# Mutating a minibinder against a nematode C-type lectin domain

A phenylalanine sits near the end of a helix in a C-type lectin domain-containing protein from Caenorhabditis nigoni, flanked by an arginine and a lysine. This aromatic ring between positive charges was the landmark of the site approached by a 75-residue minibinder.

Target sequence: MIKLKSQIFDESFTYIEAAERCEALGGDGLMAIPDMKGHETIRYVVRFKLPSSDYFFVGLTRSDENSEWRWTLPNLVNDDSVMNWSLEEMKGPGLYSALDFADINNKDPLRVQTGDAVAGFMCHFPGK

Starting binder: QRPPFFEFYFTDDLREAASIFRKVRDEYEENGGADEEAFEEAIRQLRKIKEKEDDDDLRELFQDMIDELEKMESQ

In silico complex, binder last:
Amino acid sequence: MIKLKSQIFDESFTYIEAAERCEALGGDGLMAIPDMKGHETIRYVVRFKLPSSDYFFVGLTRSDENSEWRWTLPNLVNDDSVMNWSLEEMKGPGLYSALDFADINNKDPLRVQTGDAVAGFMCHFPGK
Amino acid sequence: QRPPFFEFYFTDDLREAASIFRKVRDEYEENGGADEEAFEEAIRQLRKIKEKEDDDDLRELFQDMIDELEKMESQ
């Protein structure tokens, strides 16, 4: 099985800046959340290793506010449970998304983000 | 200067550790407290995962998980 390599950054960039940063570092882009187990892995990595950061951009976007949300790296997604779990929170204005880990007990942490929002971010890097 | 980041792979062991932790945390919230047998089993499983792990950063993460469960159990 190819292991998914990830880096989670505690930097304040806009979504576009974060995506460009991932590519500049040699990555494929902002990370997809592959399934619920992947989400829980990210949650506890953030909880224990990056506790001062609240918001992290992920690779889930839409082309306009009337379009469906799509993972930018869909081949990394095993199922849509994480996105489906958060759909009510994803109905506001904005084309971008972040995980909101300000409350570790938050069960549906995906939030819509505008182009002005700044947050940390997560990059996917190709496996060997 | 450079902001902190954490690098990891979605390995089976890391995913299992997160699942173990989440399961007992969910039970804690449902029951309003720790089930001693469930918490002690989860801690034993996390120690076994930590013992096998060569990466110091992951070993520290697993220890952080164990420490949190011990704190919750003592409440």
């Amino acid at each position: 099985m190819i292991k998914l390599k990830s880096q989670i950054f505690d930097e304040s960039f806009t979504y576009i800046e974060a995506a460009e940063r991932c590519e500049a570092l040699g990555g494929d882009g902002l990370m997809a959340i592959p399934d619920m187990k992947g989400h829980e892995t990210i949650r506890y990595v953030v909880r224990f290793k990056l506790p001062s950061s609240d918001y992290f951009f992920v690779g889930l976007t839409r082309s306009d506010e009337n379009s469906e949300w799509r993972w930018t790296l869909p081949n990394l997604v095993n199922d849509d449970s994480v996105m489906n779990w958060s759909l009510e929170e994803m109905k506001g204005p904005g084309l971008y998304s972040a995980l909101d880990f300000a409350d570790i007990n938050n069960k549906d942490p995906l939030r819509v983000q505008t182009g002005d929002a700044v947050a940390g971010f997560m990059c996917h890097f190709p496996g060997k | 200067q450079r902001p902190p980041f954490f690098e990891f792979y979605f390995t089976d062991d890391l995913r299992e550790a997160a699942s173990i932790f989440r399961k007992v945390r969910d039970e804690y919230e449902e029951n309003g407290g720790a089930d001693e047998e469930a918490f002690e089993e989860a801690i034993r499983q996390l120690r076994k995962i930590k013992e096998k792990e060569d990466d110091d950063d992951l070993r520290e993460l697993f220890q952080d998980m164990i420490d949190e469960l011990e704190k919750m159990e003592s409440q």

Every structure and binding outcome described here was computed, not measured.

In the starting model, the binder's first strand paired with the target's strand from Leu4 to Ile8. The binder's first and third helices lay against the target helix carrying Tyr44, Val45 and the landmark trio of Arg47, Phe48 and Lys49. Each variant was compared with the baseline, the best design up to that point.

## The paired strands and neighboring helices

F8L+E60P+E68R was predicted to bind far worse, and no reliable complex emerged. Binder Phe8 had rested on target Ile8 and Val45, while binder Glu60 and Glu68 had formed salt bridges with target Lys49 and Arg47. A lost ring, a proline within a helix and an arginine facing another arginine were all plausible liabilities.

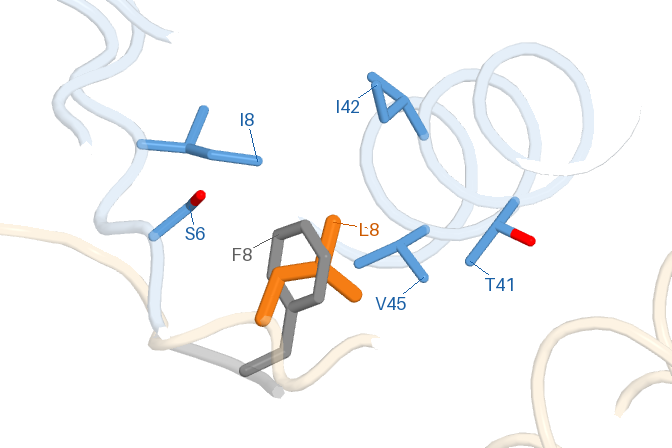
F8L near target Ser6, Ile8 and Val45, with the old side chain gray, the new one orange and target residues blue. Dashes in these pictures mark polar contacts in a single prediction; the description keeps to bonds found in a majority of the models.

F6W+L14Q+D57E was predicted to weaken binding greatly, leaving the binder's position uncertain. Binder Phe6 had lain against target Val45 and Lys49, and binder Leu14 against target Thr41. Tryptophan may have been too bulky, or glutamine too polar. Binder Asp57 had only grazed the target.

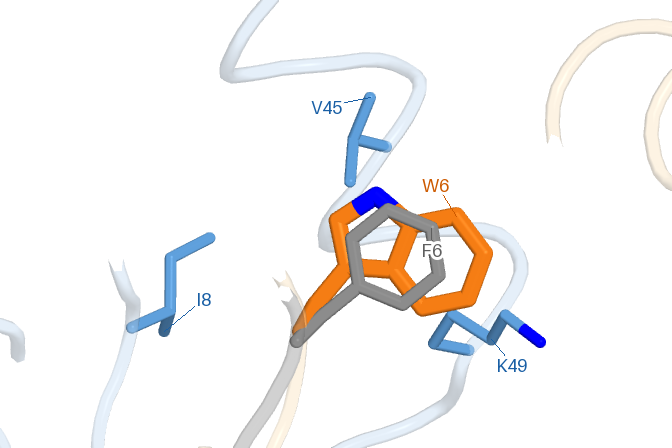
F6W beside target Ile8, Val45 and Lys49.

P4G+R22G+E60S was predicted to bind better. Binder Gly4 kept the backbone hydrogen bond to target Asp10 and added another, while binder Ser60 replaced a salt bridge to target Lys49 with a hydrogen bond. Removing binder Arg22 sacrificed a salt bridge with target Glu40 but took a positive charge away from target Arg43 and Lys107, possibly easing repulsion. All three mutations entered the baseline.

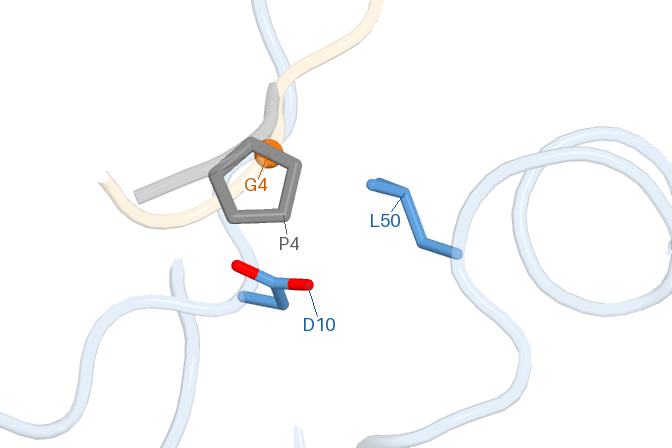
P4G with target Asp10 and Leu50.

For E7K+D57Y+M65Y, the prediction was much weaker binding, with no dependable placement. Binder Glu7 had paired with target Lys5, so lysine there may have turned attraction into repulsion. The tyrosines added bulk where binder Met65 had met target Phe48 and binder Asp57 had skirted target Lys49.

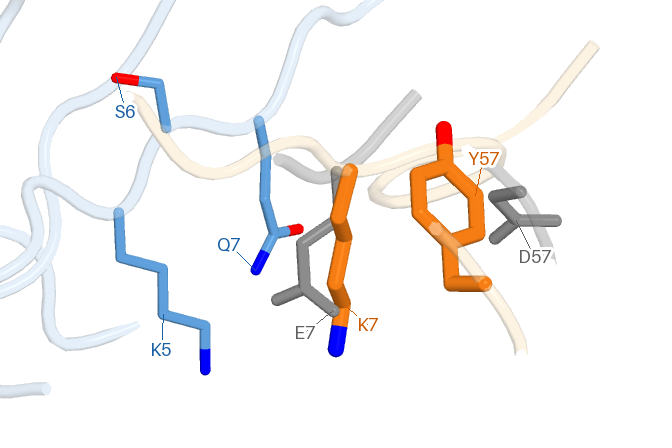
E7K and D57Y, shown with target Lys5, Ser6 and Gln7.

F5Y+L14V+D64Y was predicted to be very harmful and gave no trustworthy arrangement. Binder Phe5, which had touched target Gln7 and Phe9, gained only a hydroxyl. Likelier causes were the shortening of binder Leu14 and the loss of binder Asp64, which had both contacted target Phe48 and formed a salt bridge with target Lys49.

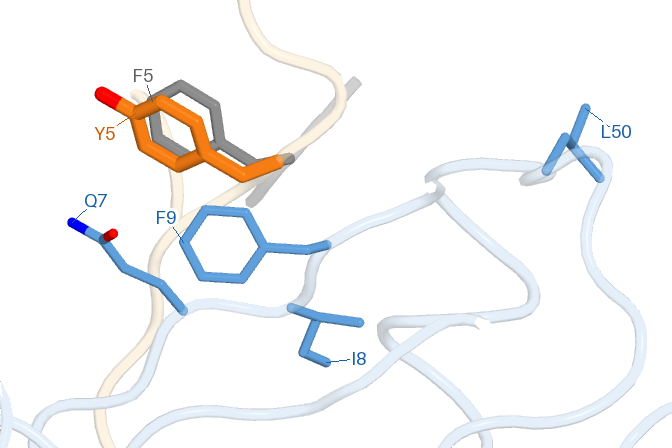
F5Y near target Gln7, Ile8 and Phe9.

## The face around target Tyr44 and Arg47

Y9E+F21M+R25D was predicted to strengthen binding. Binder Arg25 had sat close to the like charge of target Arg43; aspartate instead formed a salt bridge with target Arg47 and still hydrogen-bonded to target Tyr44. Binder Met21 preserved the contacts with target Tyr44 and Phe48, and binder Glu9 lay against target Lys5. Better charge matching may have outweighed the loss of a backbone bond between binder Phe10 and target Leu4. This variant became the baseline.

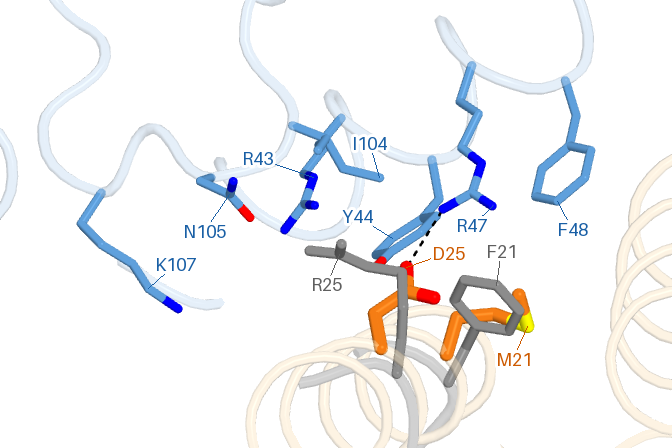
R25D and F21M among target Arg43, Tyr44, Arg47 and Phe48.

## The strand and the target's amino terminus

F5Q+E7Y+F10Y was predicted to be helpful. Binder Tyr10 retained contact with target Met31, Pro34, Gly38 and Thr41, reached target Ile2 and Leu4, and restored the backbone bond to Leu4. Nearby, binder Asp12 began hydrogen-bonding to the backbone of target Ile2. Binder Gln5 stayed on target Phe9, and binder Tyr7 lay over target Ser6 and Gln7. The extended pairing offered a reasonable explanation, though no single mutation could be credited. All three were carried forward.

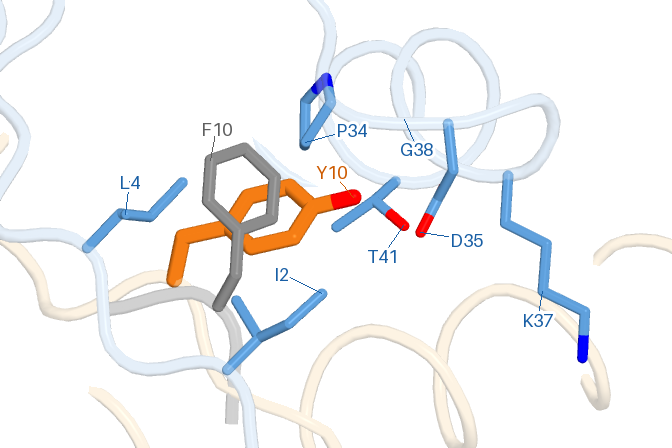
F10Y with target Ile2, Leu4, Pro34, Gly38 and Thr41.

F6M+Y7Q+D25E was predicted to bind worse. Binder Met6 touched target Ile8, Lys49 and Pro51 but left Val45, and binder Gln7 lost the tyrosine's contact with target Ser6. Binder Glu25 kept the bonds to target Tyr44 and Arg47, so the loss of the two rings seemed the likelier cause.

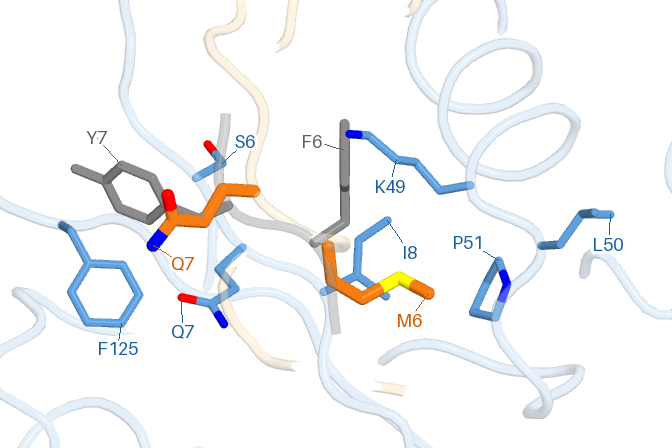
F6M and Y7Q near target Ser6, Gln7, Ile8, Lys49 and Pro51.

Q5W+F8Y+S19N was predicted to weaken binding sharply. The new side chains actually added contacts: binder Trp5 with target Gln7, binder Tyr8 with target Ile42, and binder Asn19 with target Lys37. However, binder Tyr10 lost target Ile2, Met31 and Pro34. The hydroxyl of Tyr8 may have been a poor fit among nonpolar neighbors, disturbing the strand.

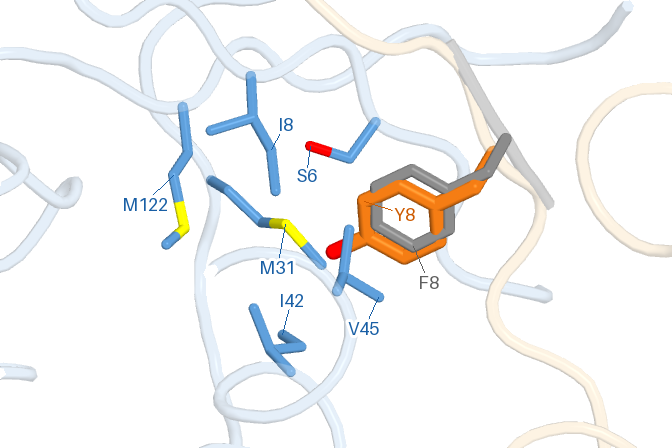
F8Y among target Ser6, Ile8, Ile42 and Val45.

With Q5E+Y10L+L14E, binding was predicted to be far worse, and the complex could not be modelled with confidence. Leucine probably could not span the surface that binder Tyr10 had covered. Glutamate put a charge where binder Leu14 had rested on target Thr41 and Val45, and another where binder Gln5 had met target Phe9.

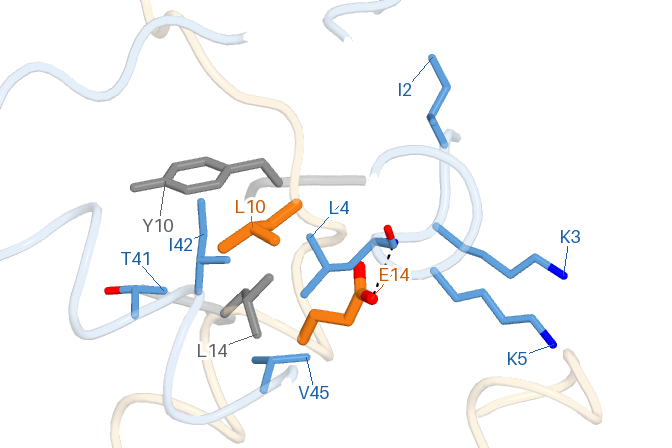
Y10L and L14E near target Ile2, Leu4, Thr41 and Val45.

Y10M+T11M+L61I was predicted to be highly harmful, with no convincing binding mode. It removed the ring of binder Tyr10 and altered binder Leu61, which had nestled against target Val45, Phe48 and Lys49. Isoleucine branches closer to the backbone and may have fitted that spot poorly. Binder Thr11 had made little contact.

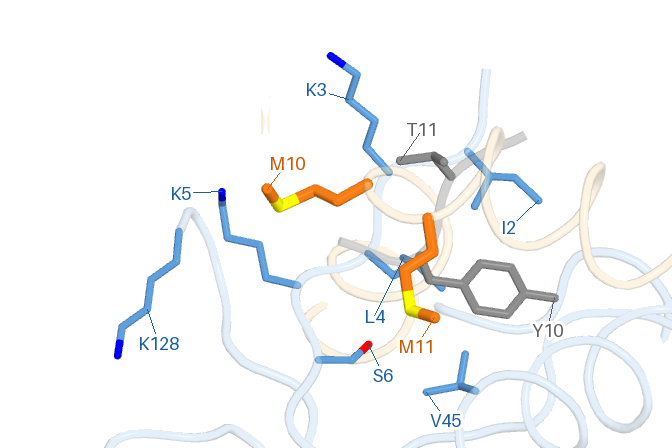
Y10M and T11M, overlaid on the baseline's pose, with target Ile2, Lys3 and Leu4.

E9S+M21G+D25T was predicted to bind much worse. Binder Ser9 and Thr25 touched target Lys3 and Arg47, respectively, but the acids' salt bridges to target Lys5 and Arg47 were gone, as was the hydrogen bond to target Tyr44. Binder Gly21 had no side chain to cover target Tyr44 and Phe48. Charge pairing and nonpolar packing thus appeared to suffer together.

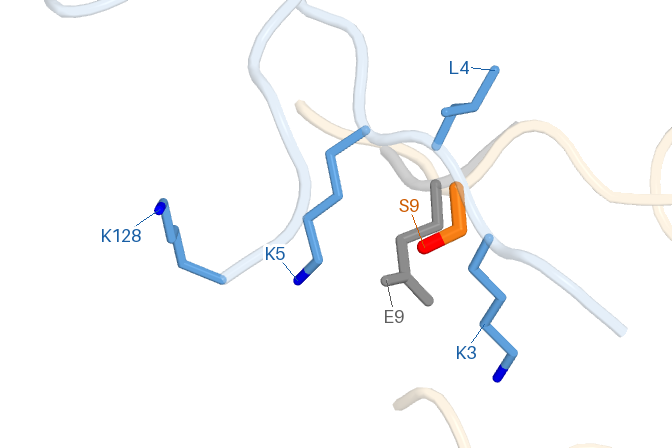
E9S beside target Lys3, Leu4 and Lys5.

Y7L+Y10M+D12E was predicted to weaken binding. Binder Met10 touched only target Thr41 and Ile42 and lost the backbone bond to target Leu4. Binder Glu12 kept none of the aspartate's hold on target Met1 and Ile2, while binder Leu7 exchanged target Ser6 for Lys5. The pairing seemed to have frayed at this end.

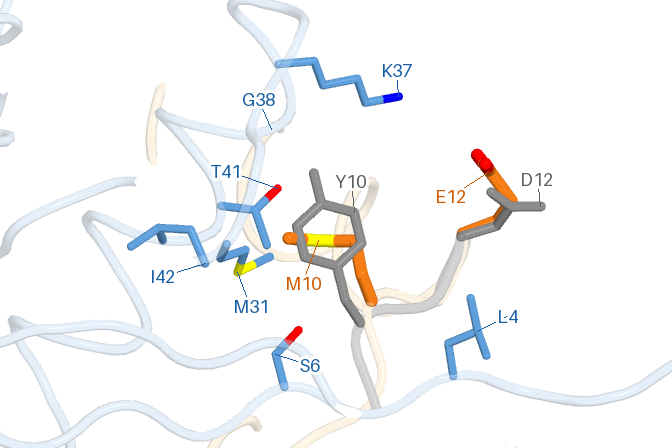
Y10M and D12E with target Leu4, Met31, Thr41 and Ile42.

## The patch at target Val45 and its surroundings

D12N+D57R+L61Y was predicted to bind far worse and yielded no credible docking. Tyrosine may have crowded the space that binder Leu61 had filled by target Val45 and Phe48, and binder Arg57 could have repelled target Lys49. Asparagine removed the charge from binder Asp12, the partner of target Ile2.

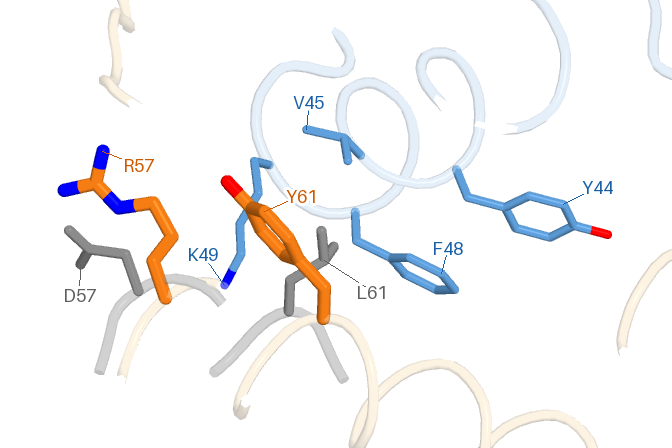
L61Y and D57R near target Val45, Phe48 and Lys49.

Q5M+R15V+L61E was predicted to reduce binding substantially, and the binder shifted on the target. Binder Glu61 bonded to target Tyr44 and Lys49 but abandoned Val45 and Phe48. Binder Val15 lost the arginine's salt bridge with target Asp35, and binder Asp12 lost its bonds to target Ile2. Binder Met5 added contact with target Gln7. New salt bridges, including those to target Arg43, apparently did not compensate.

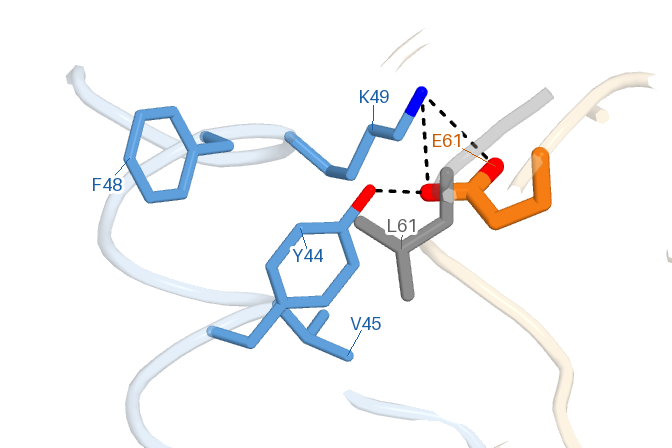
L61E among target Tyr44, Val45, Phe48 and Lys49.

F6K+A18V+E29V was predicted to be strongly harmful. Binder Lys6 kept its backbone bond to target Ile8 but left Val45 and lay against target Lys49 and Leu50, where a positive charge was probably unwelcome. Binder Val18 touched target Thr41 and Tyr44 as alanine had, and binder position 29 remained peripheral. Binder Tyr10 also lost target Ile2 and Met31.

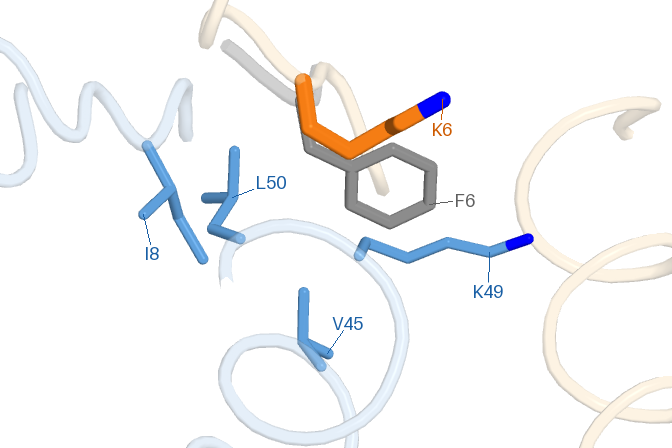
F6K near target Ile8, Val45, Lys49 and Leu50.

For E9Q+A18P+D26N, much weaker binding was predicted. The amides at binder positions 9 and 26 gave up salt bridges with target Lys5 and Lys107. Binder Pro18 still touched target Thr41 and Tyr44 and added Glu40, but proline lacks the backbone hydrogen that a helix needs and may have strained the binder.

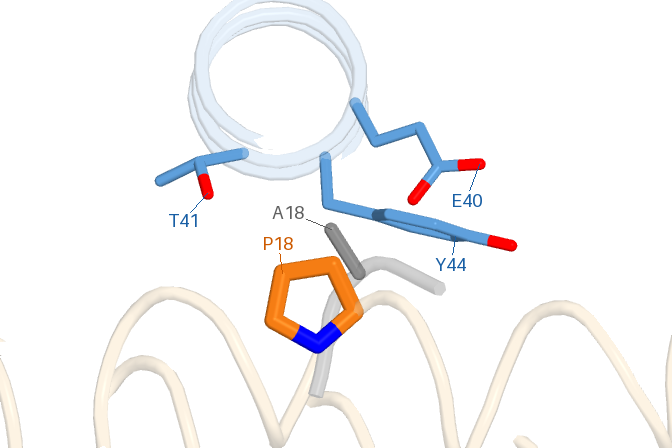
A18P facing target Glu40, Thr41 and Tyr44.

## The ends of the binder strand

G4N+Q5E+Y10F was predicted to bind considerably worse. Binder Asn4 kept the backbone bond to target Asp10, and binder Glu5 gained a hydrogen bond to target Gln7. Binder Phe10 stayed bonded to the backbone of target Leu4 but lost packing against Ile2, Leu4 and Pro34, and binder Asp12 let go of target Ile2. This partly reversed the changes seen when tyrosine arrived, suggesting a role for its hydroxyl, although the other mutations could have contributed.

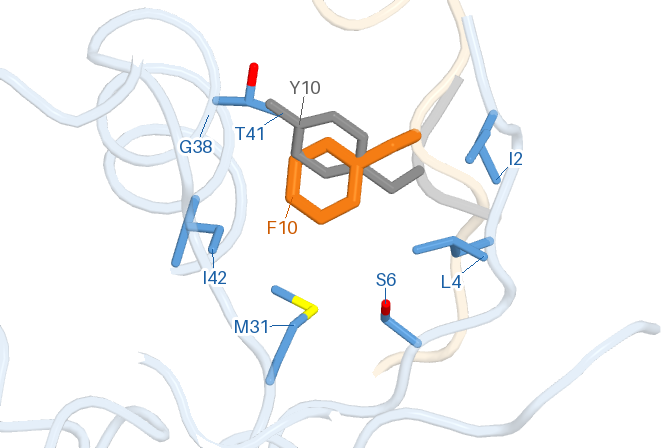
Y10F with target Ile2, Leu4, Met31, Gly38 and Thr41.

F6V+E9R+D26N was predicted to weaken binding severely. Binder Val6 still reached target Val45 and Lys49, so its contacts explained little. Binder Arg9 lost the salt bridge with target Lys5 and brought a like charge near target Lys3, while binder Asn26 no longer paired with target Lys107. Binder Tyr10 also lost its backbone bond to target Leu4. Poorer charge matching was a likely contributor.

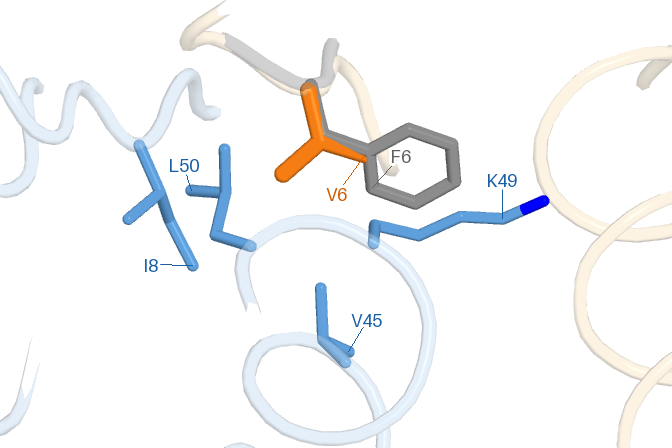
F6V beside target Ile8, Val45, Lys49 and Leu50.

## The interface as a whole

The best design combined P4G+R22G+E60S, Y9E+F21M+R25D and F5Q+E7Y+F10Y. It was predicted to bind far better than the starting binder, with a confidently modelled interface.

Final binder: QRPGQFYFEYTDDLREAASIMGKVDDEYEENGGADEEAFEEAIRQLRKIKEKEDDDDLRSLFQDMIDELEKMESQ

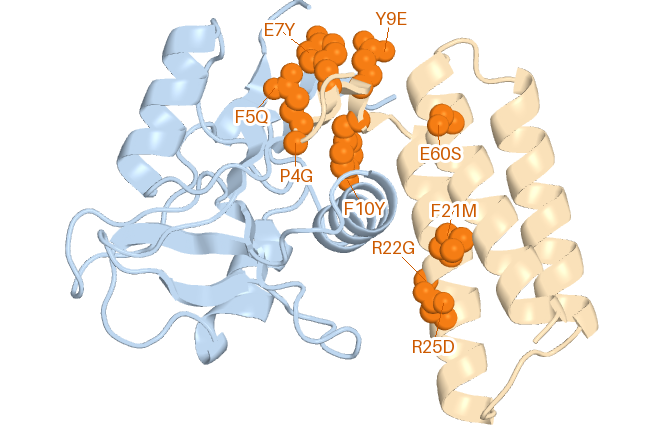
The whole final complex, with the target pale blue, the binder pale orange and side chains that differ from the start as orange spheres.

Because mutations always came in groups, individual preferences remained inferences. The predictions favored a binder strand paired with the target backbone at Leu4, Ser6, Ile8 and Asp10, with binder Asp12 extending the pairing to target Ile2. They favored phenylalanine at binder positions 6 and 8, against target Val45, and tyrosine at positions 7 and 10, the latter reaching from target Ile2 to Thr41.

On the target helix, the models favored nonpolar binder side chains of modest size: Leu14, Ala18, Met21, Leu61 and Met65, covering target Thr41, Tyr44, Val45 and Phe48. Around these they favored acids, with binder Glu9 facing target Lys5, Asp25 and Glu68 facing Arg47, Asp26 facing Lys107, and Asp64 facing Lys49. Binder Arg15 supplied the opposite pairing with target Asp35.

The predictions argued against positive charges facing the target's basic rim, polar replacements for binder Leu14 or Leu61, prolines within the helices, and extra contacts gained at the expense of the hold on the target's amino terminus.